Redesigning a nanobody against an Actinomyces PqqD family chaperone

The target is a lasso peptide biosynthesis PqqD family chaperone from Actinomyces, or possibly one domain of it: MANKKAAPLRVQTDYGEVALAPKSGKYWHLNSTAAQILDELQSGGDARSATDALVATYGISAEQASRDVASTIASLHREGLV

The starting nanobody, numbered sequentially along its chain like the target: QVQLVESGGGLVQAGGSLRLSCTASGRTSSIIFNAWFRQAPGKEREFLATVSWSGTSTYYMDSVKGRFTISRDKGKNTVYLQMDSLKPEDTAVYYCTALRVGRDLTEYWGQGTQVTVSS

Modelled complex:
Amino acid sequence: MANKKAAPLRVQTDYGEVALAPKSGKYWHLNSTAAQILDELQSGGDARSATDALVATYGISAEQASRDVASTIASLHREGLV
Amino acid sequence: QVQLVESGGGLVQAGGSLRLSCTASGRTSSIIFNAWFRQAPGKEREFLATVSWSGTSTYYMDSVKGRFTISRDKGKNTVYLQMDSLKPEDTAVYYCTALRVGRDLTEYWGQGTQVTVSS
């Protein structure tokens, strides 16, 4: 059984959440939106369920949430957090 | 400003052990992670391990898991890397780092300490 991609280490601070990318050892601030999206992906969700979560939390349109999710997932992937 | 000073490097026989120390000075109250990296000649810098400020959360790369242990002495602003079962492949300059949180993240690096593992 091969290990799946290691989940990032995440710490709450007075300045928001900080995540460590396990392969690189680099650190990134997560804003509330990115943290929520990462939570959803780590719980077995996908872009659709993350979009629904943002609509529920922020009251924005599904179209805007979908664009924000896609952009955020791309950034998380480049940062090594997904 | 945070300054980091590594110590404890040196020459050791394969199978041996070393403990590296990293002492922080300056504005240390907002450090949230400490980590160790290494760089062997001709290779890219390699992340090894990290520990949270509380000492309760750690992560290790597979290459050192089970052989290296990162820890903190909360009272001395000091981070350790206990290295056991050393191999010639562990020969490198070892760097400690500290991540300080504020409105931005600031990563501080020590100057490094040489570890040489003879066969």

None of these binders has been made or tested, so every structure and binding effect here is a prediction.

1. With alanine in place of Val101, in the binder's CDR3, predicted binding is about the same. Valine rests against the target's loop residues Thr13 and Tyr15, while the smaller alanine reaches only Thr13, which suggests that valine gains little from Tyr15. The starting design remains the reference, the best design so far, on which each step builds.

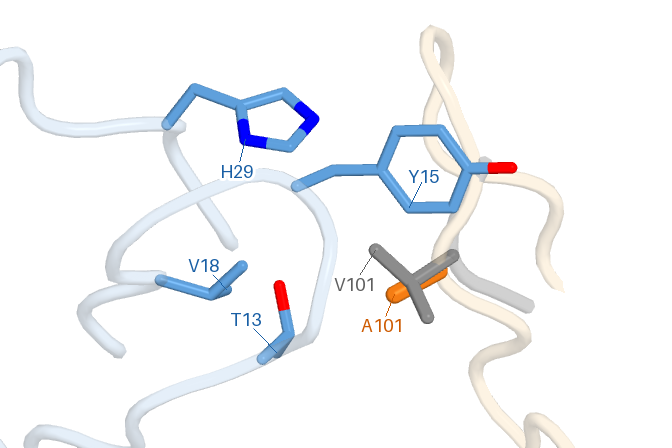
Alanine in place of Val101 near target Thr13, Tyr15, Val18 and His29, with the old side chain gray, the new one orange and the target's residues blue. Throughout, dashed lines are the polar contacts of just the one model drawn; only those that persist from model to model count as bonds in the text.

2. Asparagine in place of Tyr59, in CDR2, is predicted to bind more weakly. The tyrosine lies against the target's Ala6 and Pro22, and flat rings often sit well on proline. The variant cannot be placed reliably on the target, so the loss of that ring is only a plausible explanation. Tyr59 stays.

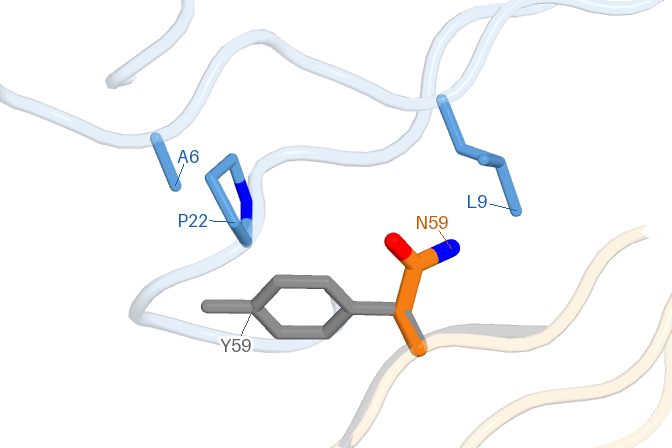
Asparagine in place of Tyr59, laid onto the earlier design's pose, with target Ala6, Leu9 and Pro22.

3. Phenylalanine in place of Tyr59 leaves predicted binding essentially unchanged. It keeps the ring and drops the hydroxyl, hinting that the ring is the useful part beside the target's Ala6 and Pro22. The variant's position is too uncertain to confirm those contacts, and the reference keeps tyrosine.

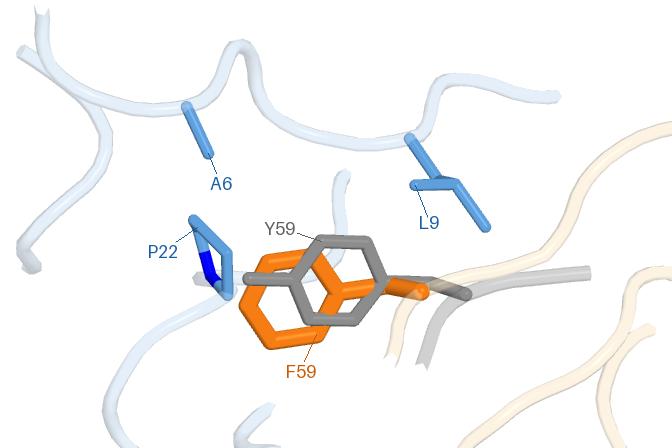
Phenylalanine in place of Tyr59, with target Ala6, Leu9 and Pro22.

4. Putting asparagine in place of Arg103, in CDR3, makes no real difference to predicted binding. The arginine only grazes the target's Tyr15 and His29, so its length and positive charge seem to contribute little at this stage. Where the asparagine sits is unclear, and it is not adopted.

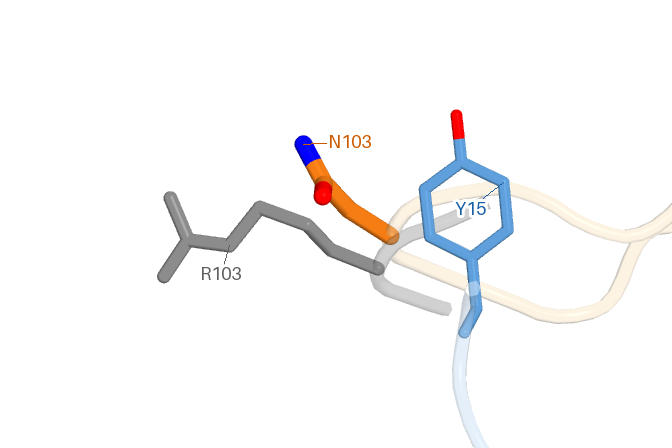
Asparagine in place of Arg103, with target Tyr15.

5. With arginine in place of Ser57, in CDR2, the nanobody is predicted to bind more tightly. Serine touches the target's Leu9. Arginine keeps that contact and also hydrogen bonds to the backbone of the target's Arg10, a strand residue. The gain probably comes from a hydrogen bond donor long enough to reach the main chain. This design becomes the reference.

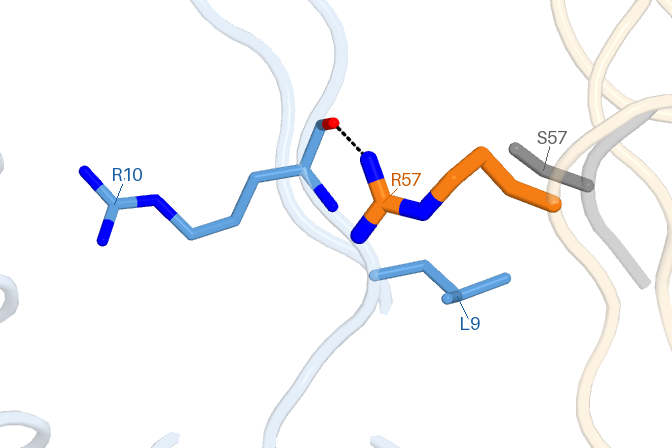
Arginine in place of Ser57, with target Leu9 and Arg10.

6. This step combines isoleucine in place of Thr50, lysine in place of Arg57 and tyrosine in place of Glu107, and the result is predicted to bind far more weakly. In the reference, Thr50 of CDR2 meets the target's Leu20, Arg57 touches Leu9 and bonds to the Arg10 backbone, and Glu107 of CDR3 brushes Gly25 and Tyr27. Added bulk or a disturbed hydrogen bond could be responsible, but with no dependable model of the complex and no replacement tried alone, the cause stays open. None is kept.

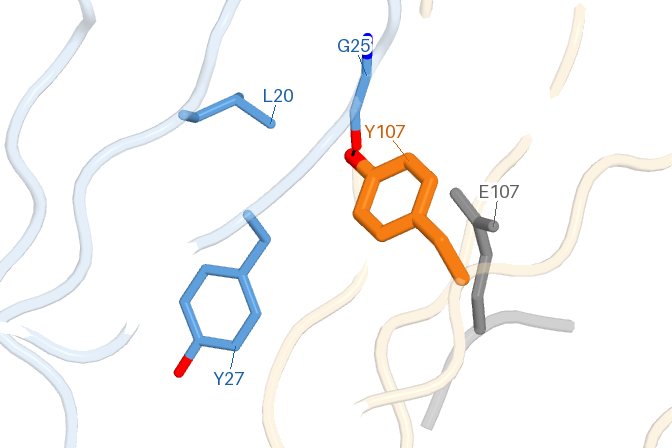
Tyrosine in place of Glu107, with target Leu20, Gly25 and Tyr27.

7. Glutamine in place of Val101 is predicted to bind more weakly than the reference. It puts a longer, polar side chain where valine meets the target's Thr13 and Tyr15. The modelled complex is too uncertain to show what the amide does, so the contacts offer no explanation. The reference is unchanged.

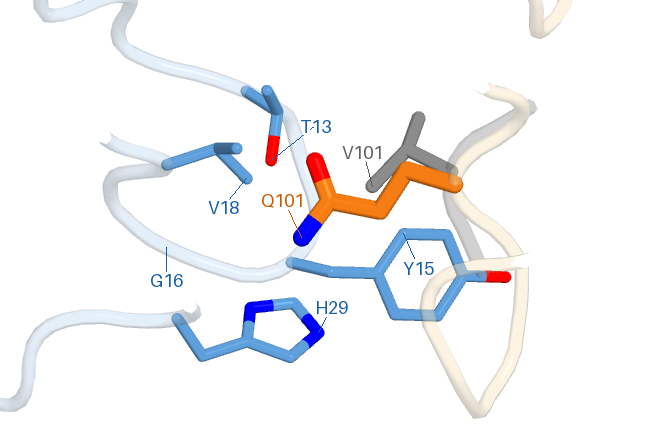
Glutamine in place of Val101, laid onto the earlier design's pose, with target Thr13, Tyr15, Val18 and His29.

8. A variant with lysine in place of Leu99, in CDR3, is predicted to bind far more weakly. Leucine presses against Tyr27 on a target strand, a natural pairing of hydrocarbon and aromatic ring. No trustworthy binding arrangement emerges for lysine, but burying its charge in this contact would likely be costly. Leu99 is retained.

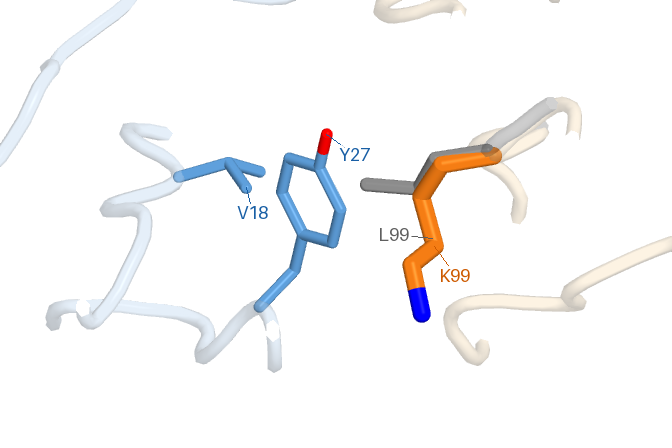
Lysine in place of Leu99, with target Val18 and Tyr27.

9. Valine in place of Ser52, in CDR2, is predicted to bind more tightly. Serine hardly reaches the target's Val11, whereas valine nestles against both Leu9 and Val11, apparently filling out a hydrophobic patch. Other binder residues shift too: Ile32 trades the target's Val18 for Val11, Phe33 picks up Val18, and Val101 moves from Tyr15 to Val18. Val52 joins Arg57 in the new reference.

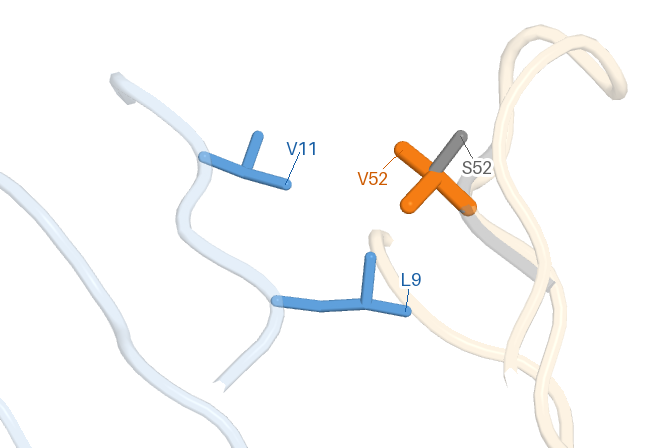
Valine in place of Ser52, with target Leu9 and Val11.

10. With valine in place of Gly102, in CDR3, the design is predicted to bind far more weakly. Glycine's backbone hydrogen bonds to the target's His29, while valine loses that bond and only skims Tyr15. The binder's Val101 also slips from the target's Thr13 and Val18 to Tyr15, and Ile32 moves from Val11 back to Val18. The loop probably needs glycine's small size or backbone freedom to make the bond, and Gly102 stays.

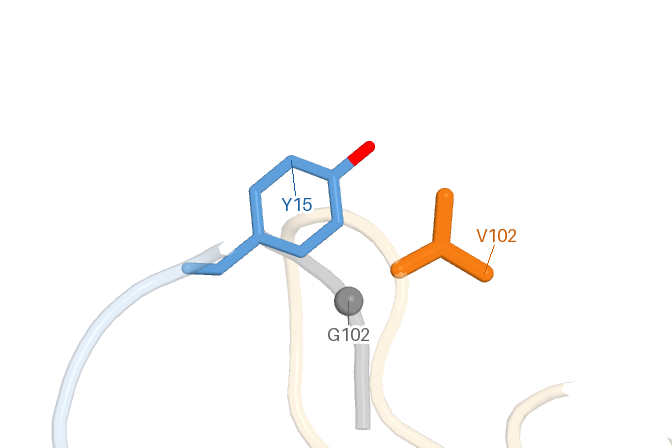
Valine in place of Gly102, with target Tyr15.

11. Valine in place of Ile32, in CDR1, has no appreciable effect on predicted binding. Both branched, nonpolar side chains contact the target's Val11 and Thr13, so isoleucine's extra carbon appears dispensable. The reference keeps Ile32.

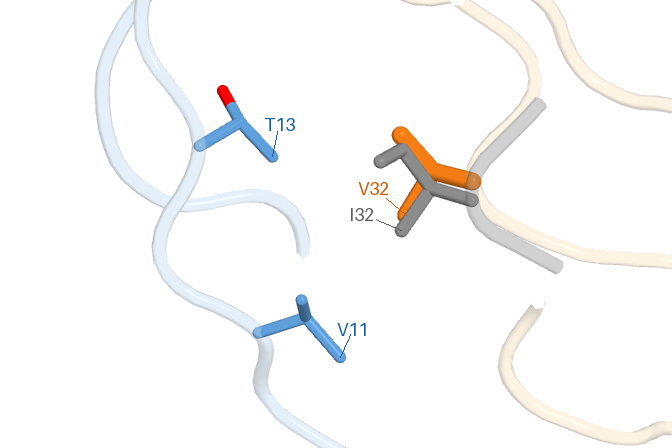
Valine in place of Ile32, with target Val11 and Thr13.

12. The design with methionine in place of Val101 is predicted to bind more weakly. Methionine keeps valine's contacts with the target's Thr13 and Val18 and adds Tyr15 and His29, and the binder's Ile32 regains Val18. However, Arg103 loses a backbone hydrogen bond to the target's His29, Leu105 leaves Tyr27, and Arg57 leaves Leu9. Methionine seems to make its extra contacts at its neighbors' expense, and it is dropped.

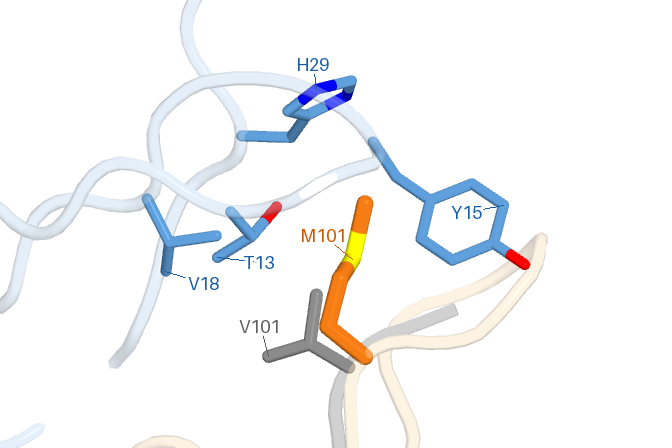
Methionine in place of Val101, with target Thr13, Tyr15, Val18 and His29.

13. Glutamine in place of Val101, tried on the current reference, is predicted to bind more tightly. Valine touches the target's Thr13 and Val18. Glutamine lies along Thr13 and Tyr15 and hydrogen bonds to the backbone of Asp14, which methionine does not. The binder's Ile32 gains the target's Val18 as Phe33 loses it, and Arg57 comes away from Leu9. This same replacement fares poorly in step 7, where the design differs only in having Ser52, so Val52 may seat the nanobody in a way that lets the amide find its partner. Gln101 is carried forward.

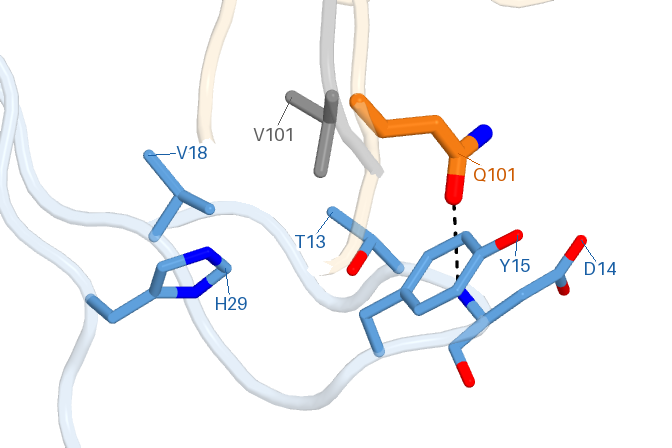
Glutamine in place of Val101, with target Thr13, Asp14, Tyr15, Val18 and His29.

14. With proline in place of Leu105, in CDR3, the nanobody is predicted to bind more weakly. Leucine spans the target's strand residues Val18, Tyr27, Trp28 and His29, but proline retains only His29. The backbone hydrogen bonds from the binder's Gly102 and Arg103 to His29 vanish as well. Proline's short, rigid ring likely both uncovers the patch and bends the loop, and Leu105 stays.

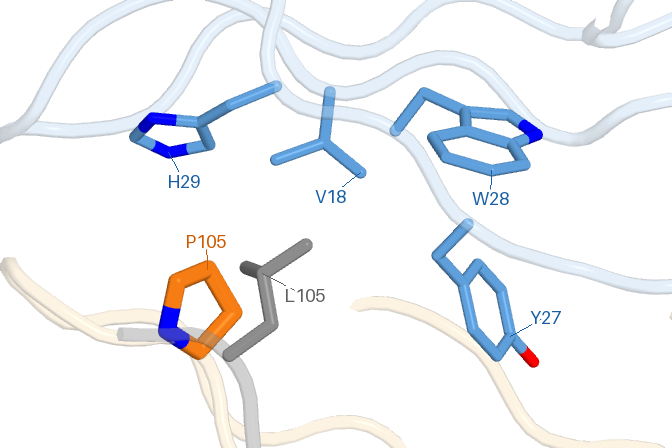
Proline in place of Leu105, with target Val18, Tyr27, Trp28 and His29.

15. Histidine in place of Tyr59 is predicted to bind more tightly. Tyrosine lies against the target's Ala6 and Pro22. Histidine gives up Ala6, contacts Leu9, Leu20 and Pro22, and hydrogen bonds to the Pro22 backbone. Read alongside asparagine and phenylalanine, this suggests that the site favors a ring, especially one with a well-placed hydrogen bond donor. His59 enters the reference.

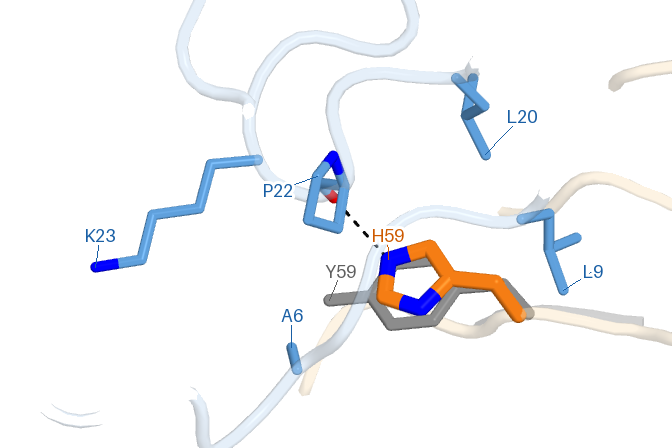
Histidine in place of Tyr59, with target Ala6, Leu9, Leu20, Pro22 and Lys23.

16. A design with glycine in place of Ser30, lysine in place of Arg103 and proline in place of Glu107 is predicted to bind more tightly. Position 30, in CDR1, has no lasting target contact either way. Lys103 preserves arginine's contact with the target's Tyr15 and its backbone bond to His29. Pro107 settles against the target's Tyr27, which glutamate only brushes. Meanwhile the binder's Gln101 adds a contact with Asp14, and His59 loses Leu20. Proline against an aromatic ring is a plausible benefit, but the replacements come together and none can be credited alone. All three are kept.

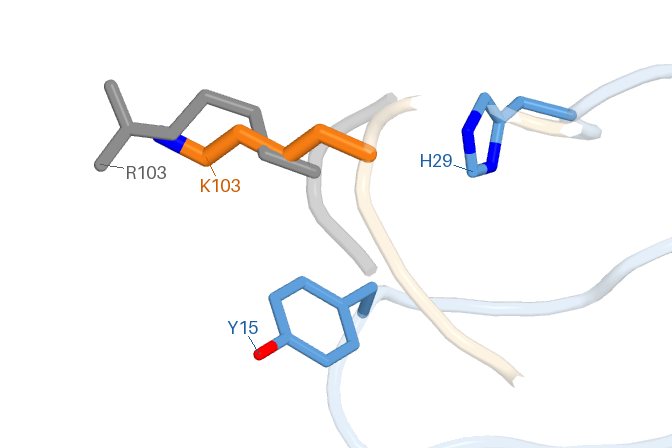
Lysine in place of Arg103, with target Tyr15 and His29.

17. Tyrosine in place of Leu105 is predicted to bind far more weakly. The variant has no reliable placement on the target, so its contacts are unknown. A large, flat ring may simply not fit where leucine tucks among the target's Val18, Tyr27, Trp28 and His29. The reference stands.

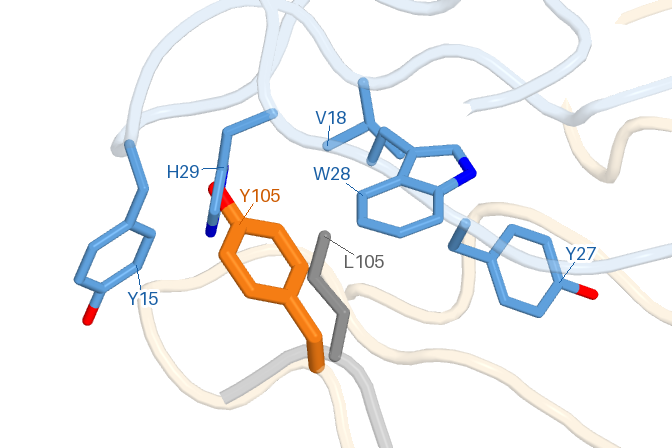
Tyrosine in place of Leu105, laid onto the earlier design's pose, with target Tyr15, Val18, Tyr27, Trp28 and His29.

18. With histidine in place of Leu105, the design is predicted to bind far more weakly, and its position on the target is again uncertain. Histidine is smaller than tyrosine, yet still flat and more polar than leucine. Together with proline, these results suggest that the patch around the target's Val18 and Tyr27 needs leucine's particular reach and nonpolar shape. Leucine is kept.

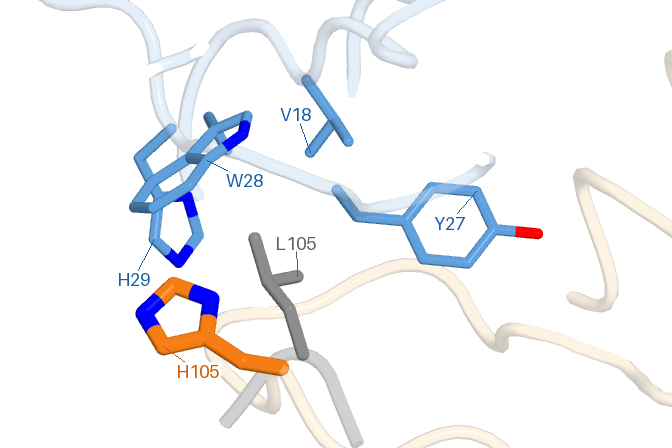
Histidine in place of Leu105, laid onto the earlier design's pose, with target Val18, Tyr27, Trp28 and His29.

The best design overall comes from step 16 and carries Gly30, Val52, Arg57, His59, Gln101, Lys103 and Pro107. It is predicted to bind far more tightly than the starting nanobody, and its interface is modelled with confidence.

Its sequence is: QVQLVESGGGLVQAGGSLRLSCTASGRTSGIIFNAWFRQAPGKEREFLATVVWSGTRTHYMDSVKGRFTISRDKGKNTVYLQMDSLKPEDTAVYYCTALRQGKDLTPYWGQGTQVTVSS

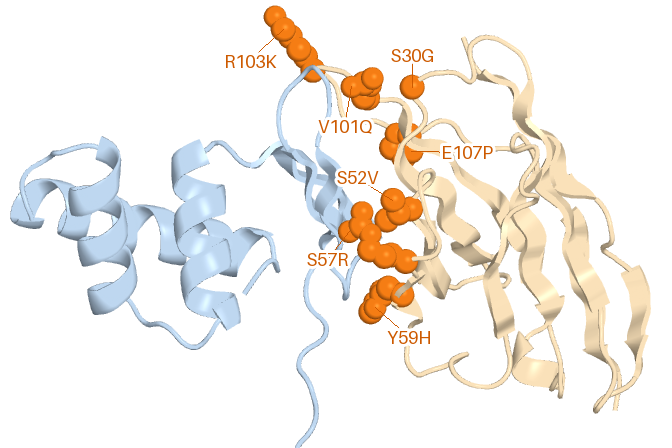
The whole final complex, with the target pale blue, the binder pale orange and side chains that differ from the start as orange spheres.

The predictions favor a binder that covers this target's hydrophobic surface with closely fitting nonpolar side chains. Val52, Phe33 and isoleucine or valine at 32 cover the region around the target's Leu9 and Val11. Leu99 and Pro107 meet the target's Tyr27, and Leu105 spans Val18, Tyr27, Trp28 and His29. The binder's Thr50 rests on Leu20, while its framework residues Phe47 and Met61 reach the stretch from Lys23 to Gly25.

Around that core, the predictions favor polar groups that reach the target's backbone: arginine at 57 for Arg10, histidine at 59 for Pro22, and glutamine at 101 for Asp14, the last helping only with Val52 present. They also favor a CDR3 shape that lets the backbone at 102 and 103 bond to the target's His29, with glycine at 102 and some freedom of side chain at 103.

The choices to avoid, by the same predictions, are lysine at 99, valine at 102, asparagine at 59, methionine at 101, and proline, tyrosine or histidine at 105, along with the combination of Ile50, Lys57 and Tyr107. Extra contact appears worthwhile only when it leaves the binder's hold on Tyr27 and His29 intact.